Student: This site on a Streptomyces transglycosylase SLT domain-containing protein mixes charged and oily side chains across helices, loops and a strand. How can an antibody Fv cover the oily parts without burying unpaired charges?

Target sequence: MRRRIRAVFIEAPDRAVAIADCQSFLDPPHILPNINGTRNWGLFQISDARLKELGGTPGKALDPEWNIHAAKRLWSRDRDFGDWPHCDRAFRGSPSPSPSP

Starting Fv: VH: EVQLQESGPSLVKPSQTLSLTCSVTGDEDTDISASWIRKFPGNKLEYMGYILLAGETNYHPSLKSRISITRDTSKNQHYLQLSSVTTEDTATYYCANGNFLYWGEGTLVTVSA VL: DIVLTQSPATLSVTPGDSVSLSCRASQSIITNLHWYQQKSHESPRLLIKYATMSLSGIPSRFSGSGSGTDFTLSINSVETEDFGMYFCQQRLNKLMTFGGGTKLEIK

In silico complex, binder last:
Amino acid sequence: MRRRIRAVFIEAPDRAVAIADCQSFLDPPHILPNINGTRNWGLFQISDARLKELGGTPGKALDPEWNIHAAKRLWSRDRDFGDWPHCDRAFRGSPSPSPSP
Amino acid sequence: EVQLQESGPSLVKPSQTLSLTCSVTGDEDTDISASWIRKFPGNKLEYMGYILLAGETNYHPSLKSRISITRDTSKNQHYLQLSSVTTEDTATYYCANGNFLYWGEGTLVTVSA
Amino acid sequence: DIVLTQSPATLSVTPGDSVSLSCRASQSIITNLHWYQQKSHESPRLLIKYATMSLSGIPSRFSGSGSGTDFTLSINSVETEDFGMYFCQQRLNKLMTFGGGTKLEIK
């Protein structure tokens, strides 16, 4: 699983793996409910709203290949992990190497 | 494949700190997130806490005042510390990876005077 | 806390019998229910993840079903190596919990 994530997130491979670890323990079938009755799906916990934007379904979101690429599309909007603010905040407290300016 | 092995003392006196090490080896990436689980006499399992790849920890609320989970990524080791132990902390202690696919063999820790 | 209640506590069977082990959650956990086997002097072994998904190398006689609050582990034609403890686990939130276990023993 980690190799598949790294192959897609070539710009930030370790950070992408750490985000997926935090979101799902790197386990593709992971599903969590939100307080508002919506759900988050799969490796990167893609929300119902983001699935609709990406033309996905819950079934696709549980497929690791689809989920990783969906996460890459979300990441590409701002070239950051802002769609995963809780797990991204935890990682920013850890990394040794500084990002390039 | 990843292999986990617990080590540490088998006997601890009440009020002392229990310290265990989980060593991770294998032919895959051994930089893992890890959980600690214990099994009491009478076959009851209790999740204790975890540490993520980024170092964030989560602890069971009943243990939060006494538990510390840390790691040393250069040694591929994770550490459990449980302070102020009582005889009720007598259990077999396991480490497991984040999705519980790989478990250590477990180590029995007896807390007695 | 999410409480998992396993029943029965003990199940005595003859090899070749088919059995069902129950796990009930105190609130909906969707499909975040995992089944473990633990034989004497061994560590737990993950059998079924996410209610129904068998791990590689698990015999086909083991199957899981259910969603929401009611979950079942089925063993079709119990074999002598199947005797031991069975635990369910939920991972819906960070406070993971285990059921009290079912002991599968020879009659």
């Amino acid at each position: 699983m980690r190799r598949r994530i790294r192959a897609v997130f070539i710009e930030a491979p370790d950070r992408a793996v750490a985000i997926a670890d935090c979101q799902s323990f790197l386990d593709p079938p992971h599903i969590l409910p939100n307080i508002n009755g919506t759900r988050n799906w799969g490796l990167f916990q893609i929300s119902d709203a983001r699935l609709k934007e990406l033309g996905g379904t819950p079934g696709k979101a549980l497929d690791p290949e689809w989920n990783i690429h969906a996460a890459k599309r979300l990441w590409s909007r701002d070239r950051d992990f802002g769609d995963w603010p809780h797990c991204d905040r935890a990682f920013r407290g850890s990394p040794s190497p500084s990002p390039s300016p | 494949e990843v292999q986990l092995q617990e080590s540490g003392p088998s006997l601890v006196k009440p009020s002392q700190t229990l310290s265990l090490t989980c060593s991770v080896t294998g032919d895959e990436d051994t930089d893992i997130s890890a959980s600690w689980i214990r099994k009491f006499p009478g076959n009851k399992l209790e999740y204790m806490g975890y540490i993520l790849l980024a170092g964030e920890t989560n602890y069971h609320p009943s243990l939060k005042s006494r538990i510390s989970i840390t790691r040393d990524t250069s040694k591929n080791q994770h550490y459990l510390q449980l302070s102020s132990v009582t005889t009720e902390d007598t259990a077999t202690y396991y480490c497991a990876n984040g999705n519980f696919l790989y478990w250590g063999e477990g180590t029995l820790v007896t807390v007695s005077a | 806390d999410i409480v998992l209640t396993q029943s029965p506590a003990t199940l005595s069977v003859t090899p070749g019998d088919s059995v069902s082990l129950s796990c009930r959650a105190s609130q909906s956990i969707i499909t975040n229910l995992h089944w473990y086997q633990q034989k004497s002097h061994e560590s737990p072994r993950l059998l079924i993840k996410y209610a129904t998904m068998s791990l590689s190398g698990i015999p086909s006689r083991f199957s899981g079903s259910g969603s929401g609050t009611d979950f079942t582990l089925s063993i079709n034609s119990v074999e002598t190596e199947d005797f031991g403890m069975y635990f369910c686990q939920q991972r819906l939130n960070k406070l993971m919990t285990f059921g009290g276990g079912t002991k599968l023993e020879i009659k």

Tutor: We can compare variants with a template, the best design so far. Every structure and binding outcome here is computed, not measured. Numbering is sequential along each chain; binder residues carry VH or VL, and unlabelled residues are the target's.

Student: Take VH L to V at position 52 and VL Y to H at position 50. The leucine rests on C22 and F25; the tyrosine lies against D27, P29 and H30, hydrogen-bonding to D27 and H30. Is this an improvement?

Tutor: No, a predicted regression. Valine loses F25 and histidine loses H30, so both may be too short.

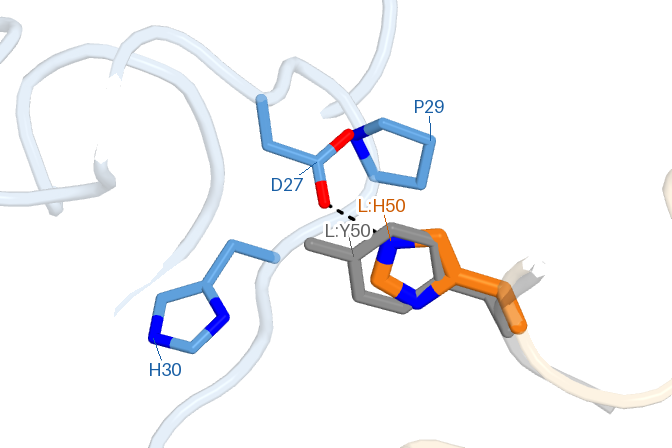
VL Y to H at position 50 beside D27, P29 and H30, with old side chains gray, new ones orange and target residues blue. Throughout, dashed lines are the polar contacts of just the one model drawn; some don't hold up in repeat predictions, and the text doesn't count them.

Student: Is VL T to N at position 31, with VL M to L at position 53, a gain or a loss? The threonine grazes I31, and the methionine leans on P29.

Tutor: A predicted gain, giving a new template. Asparagine brushes P29 and I31, while leucine keeps P29. Its less flexible side chain might settle more easily, but neither replacement can be credited alone.

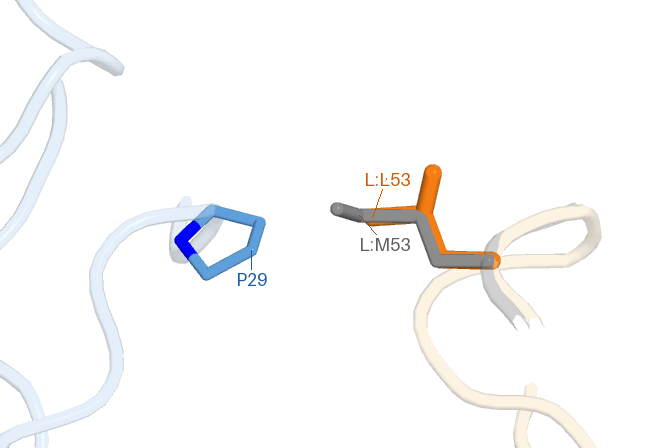
VL M to L at position 53 beside P29.

Student: Would VH I to W at position 32, with VL Y to R at position 50, make binding worse or better? The isoleucine skims R2; the tyrosine covers D27, P29 and H30.

Tutor: Far worse, by prediction, with no reliable pose to inspect. Added bulk or the lost tyrosine ring could be responsible.

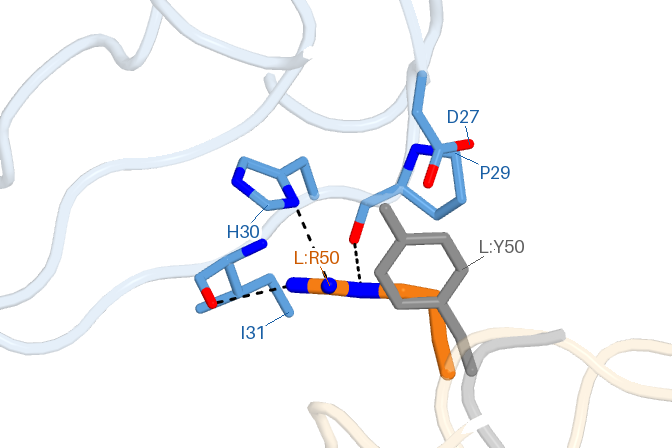
VL Y to R at position 50, with D27, P29, H30 and I31.

Student: Tell me whether VH D to N at position 29, with VH Y to H at position 50, affects binding. The aspartate forms salt bridges with R2 and R6; this tyrosine presses on F25.

Tutor: Predicted binding weakens. Histidine still meets F25, but asparagine only grazes R2. Losing the charge that pairs with the arginines is a likely cost.

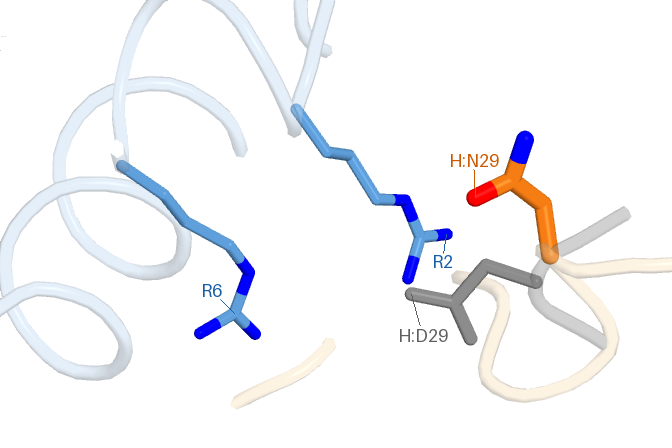
VH D to N at position 29 near R2 and R6.

Student: Would you expect VH L to P at position 53, with VL I to V at position 30, to help? The leucine touches R2 and D21, hydrogen-bonding to D21 through its backbone; the isoleucine touches P33 and R39.

Tutor: No, it is predicted to hinder engagement severely, and no trustworthy pose emerges. Proline lacks a backbone NH and restricts the loop, which could disrupt the D21 bond.

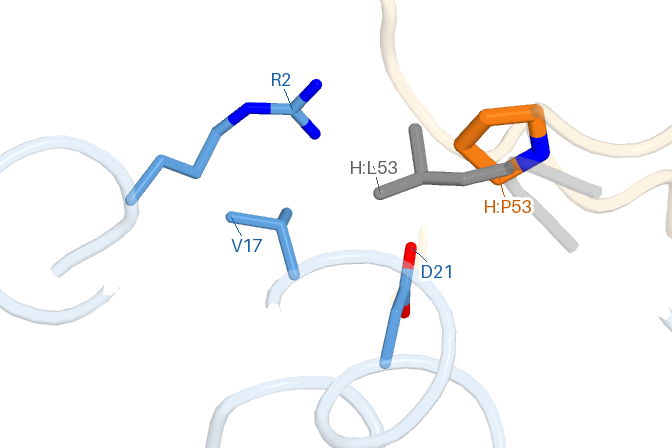
VH L to P at position 53, with R2, V17 and D21.

Student: Does VH L to E at position 101, with VL K to R at position 94, improve binding? The leucine has no stable contact, and the lysine just reaches H86.

Tutor: Yes, a predicted improvement, and both carry forward. Arginine brushes C22, while glutamate sits near D27, a like charge. These contacts don't explain the gain.

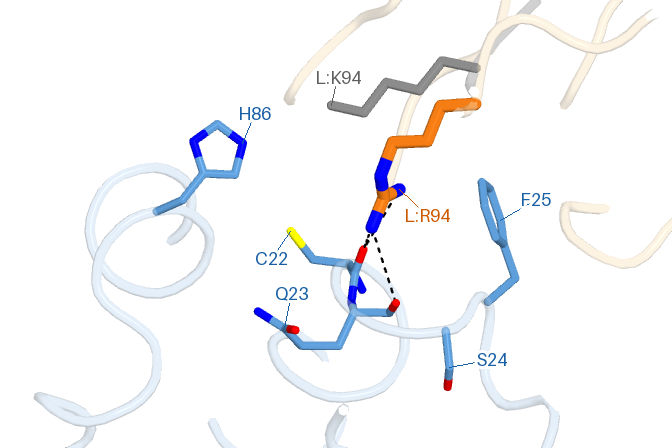
VL K to R at position 94, with C22, Q23, S24, F25 and H86.

Student: Is VH G to R at position 98, with VH E to R at position 101, a gain or a loss? The glycine skims F25; the glutamate neighbours D27.

Tutor: A large predicted loss. VH R101 finds no steady partner. VH R98 reaches F25, but VH Y50 and VH L52 lose it, suggesting that the arginine crowds them out.

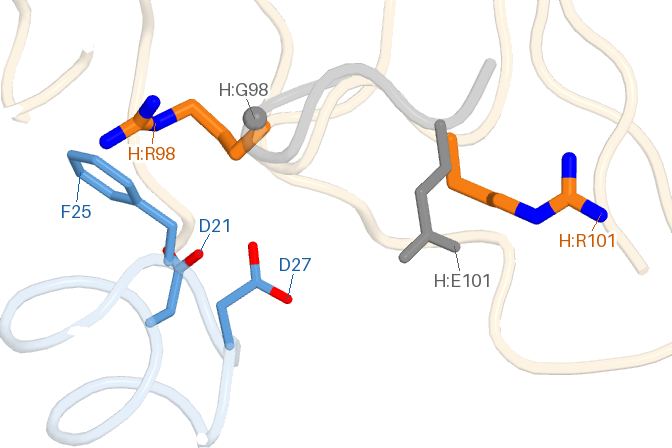
VH G to R at position 98 and E to R at position 101, with D21, F25 and D27.

Student: Would VH L to R at position 52, with VL N to H at position 31, be worse or better? The leucine covers C22 and F25; the asparagine brushes P29 and I31.

Tutor: Worse, as modelled. Arginine keeps both contacts and hydrogen-bonds to the D21 backbone; histidine bonds to the P29 backbone and touches I31. Despite the added bonds, placing a charge against an oily patch may cost too much.

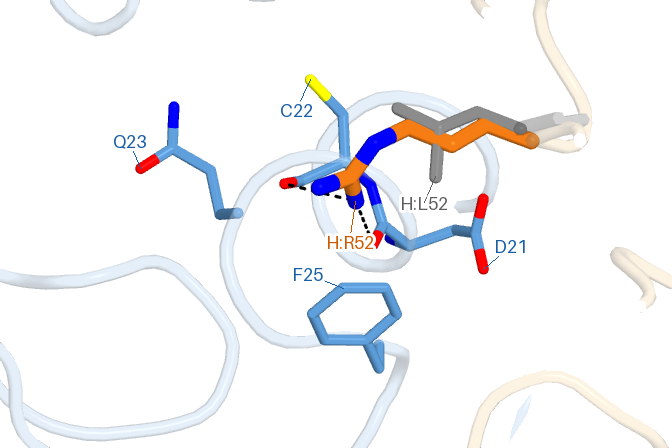
VH L to R at position 52, with D21, C22, Q23 and F25.

Student: Does VH A to S at position 54, with VL M to Q at position 96, affect binding? The alanine touches F91 and the methionine F25.

Tutor: Not appreciably in the prediction, so the template stays. Serine keeps F91, while glutamine only skims F25. VL L92 picks up L32, perhaps compensating.

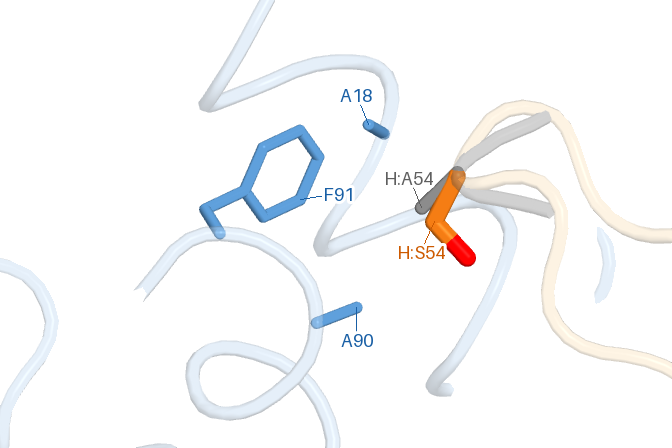
VH A to S at position 54, with A18, A90 and F91.

Student: Should VH L to E at position 52, with VH L to Y at position 53, help? The first leucine contacts C22 and F25, the second R2 and D21.

Tutor: No, it is expected to hinder engagement greatly. Tyrosine spreads over D14, V17 and A18 and hydrogen-bonds to R6, but glutamate loses F25. An acid probably suits that nonpolar spot poorly.

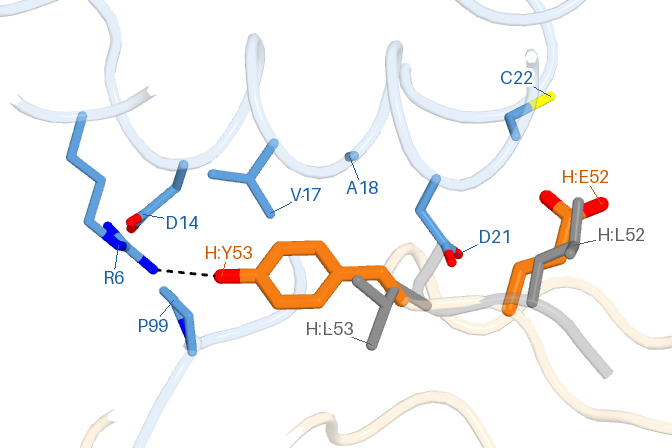
VH L to E at position 52 and L to Y at position 53, with R6, D14, V17, A18, D21 and C22.

Student: Is VL I to S at position 30, with VL M to F at position 96, an improvement? The isoleucine meets I31, P33 and R39; the methionine meets F25.

Tutor: Yes, a predicted improvement, and our new template. Serine only grazes P33 and R39, and VL R91 loses its salt bridge to D27. However, phenylalanine sits against F25, now joined by VL R94. Better enclosure of that ring may outweigh the losses.

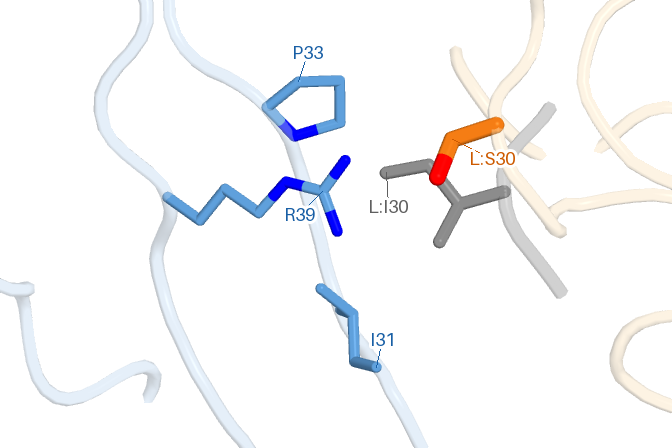
VL I to S at position 30, with I31, P33 and R39.

Student: Is VH L to K at position 53, with VH A to V at position 54, a gain or a loss? The leucine touches R2 and D21, the alanine F91.

Tutor: A computed loss. Valine adds contacts including A18, C22 and A90, but lysine approaches the positive R6. VH D31 loses its backbone bond to R2, and VH E56 leaves A90. Repulsion or crowding may shift the fit.

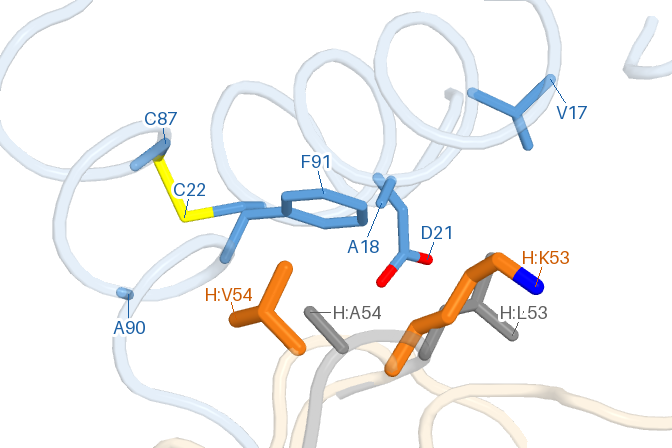
VH L to K at position 53 and A to V at position 54, with V17, A18, D21, C22, A90 and F91.

Student: Would VH S to G at position 33, with VH L to N at position 52, be worse or better? The serine hydrogen-bonds to D21; the leucine covers C22 and F25.

Tutor: Much worse, the prediction says. Glycine has no hydroxyl for D21, and asparagine loses F25, merely brushing D21 and C22. Both losses plausibly matter.

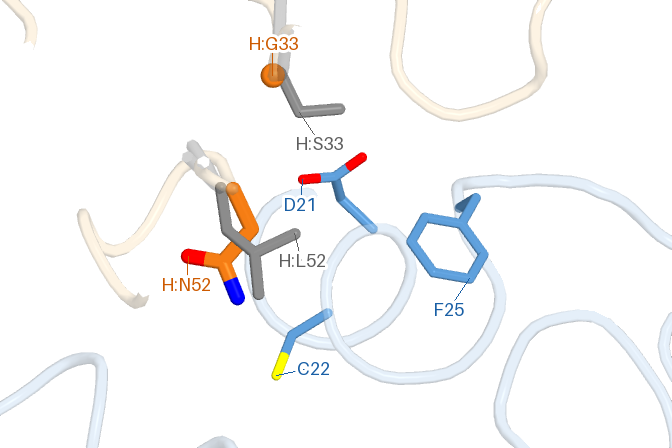
VH S to G at position 33 and L to N at position 52, with D21, C22 and F25.

Student: Does VL I to V at position 29, with VL N to T at position 93, affect binding? Neither old residue has a lasting target contact.

Tutor: Predicted binding improves, and both join the template. Neither new residue holds the target, but VH D29 regains a salt bridge to R6 and VH N99 meets D27. Any effect is presumably indirect, perhaps through loop shape.

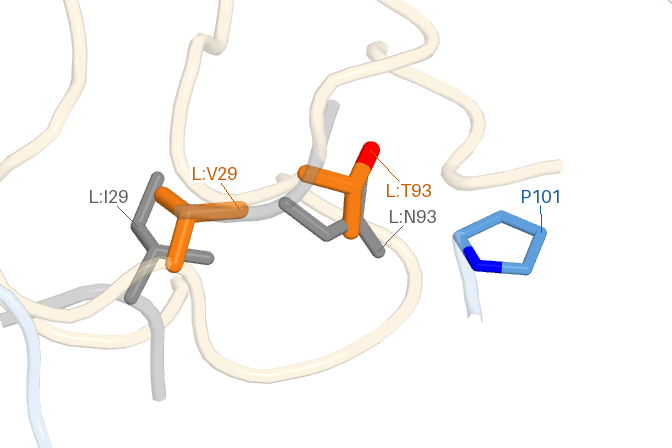
VL I to V at position 29 and N to T at position 93, with P101.

Student: Would you expect VH Y to N at position 50, with VL S to A at position 30, to help? The tyrosine lies on F25, the serine on P33.

Tutor: No, modelled engagement falls sharply. Alanine keeps P33, but asparagine hardly reaches F25, and VL R94 loses it too. Uncovering F25 is the likelier cause.

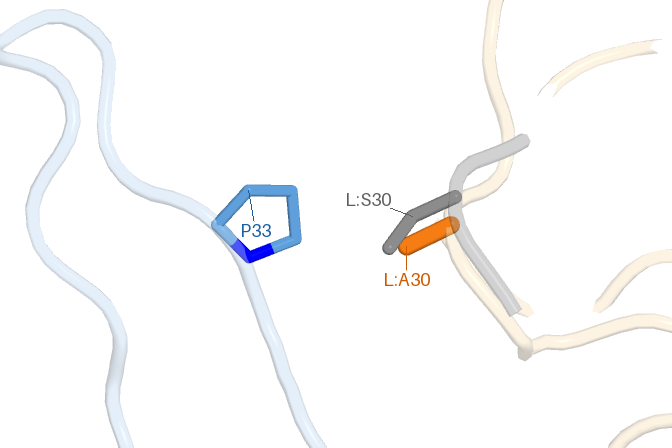
VL S to A at position 30 beside P33.

Student: Is VH L to W at position 52, with VH A to M at position 54, an improvement? The leucine contacts C22 and F25, the alanine F91.

Tutor: No, a large predicted regression. Methionine adds A18, while tryptophan touches D21 and C22 but misses F25. Shape seems to matter as well as oiliness.

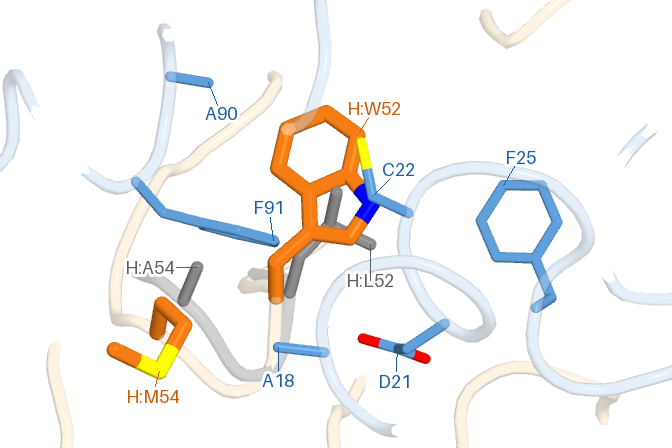
VH L to W at position 52 and A to M at position 54, with A18, D21, C22, F25, A90 and F91.

Student: Is VH D to Y at position 29, with VH L to Y at position 53, a gain or a loss? The aspartate pairs with R2 and R6; the leucine holds D21.

Tutor: A predicted loss. VH Y53 keeps D21, adds V17 and A18, and hydrogen-bonds to R6 and D14. VH Y29 touches R3 and keeps the backbone bond to R2, but forfeits the salt bridges, probably the larger effect.

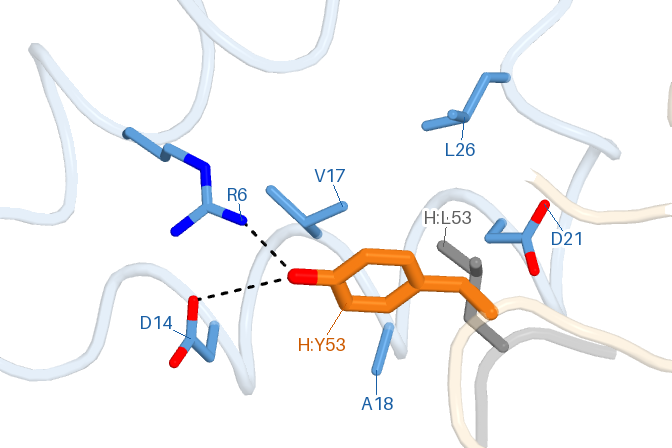
VH L to Y at position 53, with R6, D14, V17, A18 and D21.

Student: Which design is best overall?

Tutor: The current template, predicted to bind far better than the start, with a confidently modelled interface. It carries VH E101 and VL V29, S30, N31, L53, T93, R94 and F96.

Final Fv: VH: EVQLQESGPSLVKPSQTLSLTCSVTGDEDTDISASWIRKFPGNKLEYMGYILLAGETNYHPSLKSRISITRDTSKNQHYLQLSSVTTEDTATYYCANGNFEYWGEGTLVTVSA VL: DIVLTQSPATLSVTPGDSVSLSCRASQSVSNNLHWYQQKSHESPRLLIKYATLSLSGIPSRFSGSGSGTDFTLSINSVETEDFGMYFCQQRLTRLFTFGGGTKLEIK

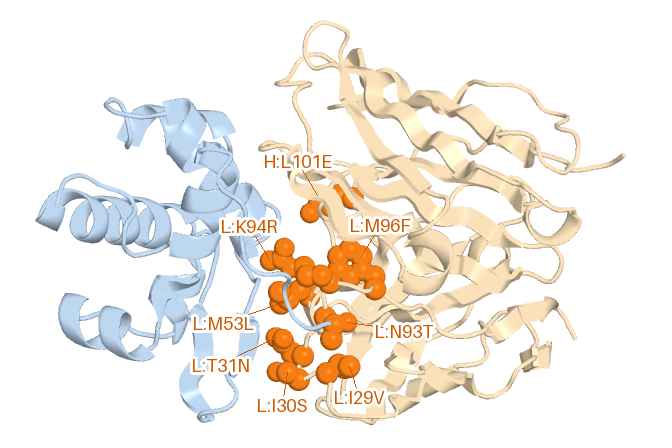
The final complex, target pale blue and binder pale orange, with side chains that differ from the start as orange spheres.

Student: What does this target want from a binder?

Tutor: The predictions favor enclosing F25 with aromatic rings at VH 50 and VL 96, leucine at VH 52 and arginine at VL 94, which also hydrogen-bonds to the C22 backbone. They favor an acid at VH 29 for R2 and R6, serine at VH 33 and the backbone of VH L53 for D21, and tyrosine at VL 50 across D27, P29 and H30. Small side chains suit VH 54, beside F91.

Because replacements come in pairs, individual assignments remain inferences. Still, the predictions disfavor changing the size or polarity of VH L52, proline or lysine at VH 53, bulk at VH 98, and trading F25 packing or the VH D29 salt bridges for extra contacts elsewhere.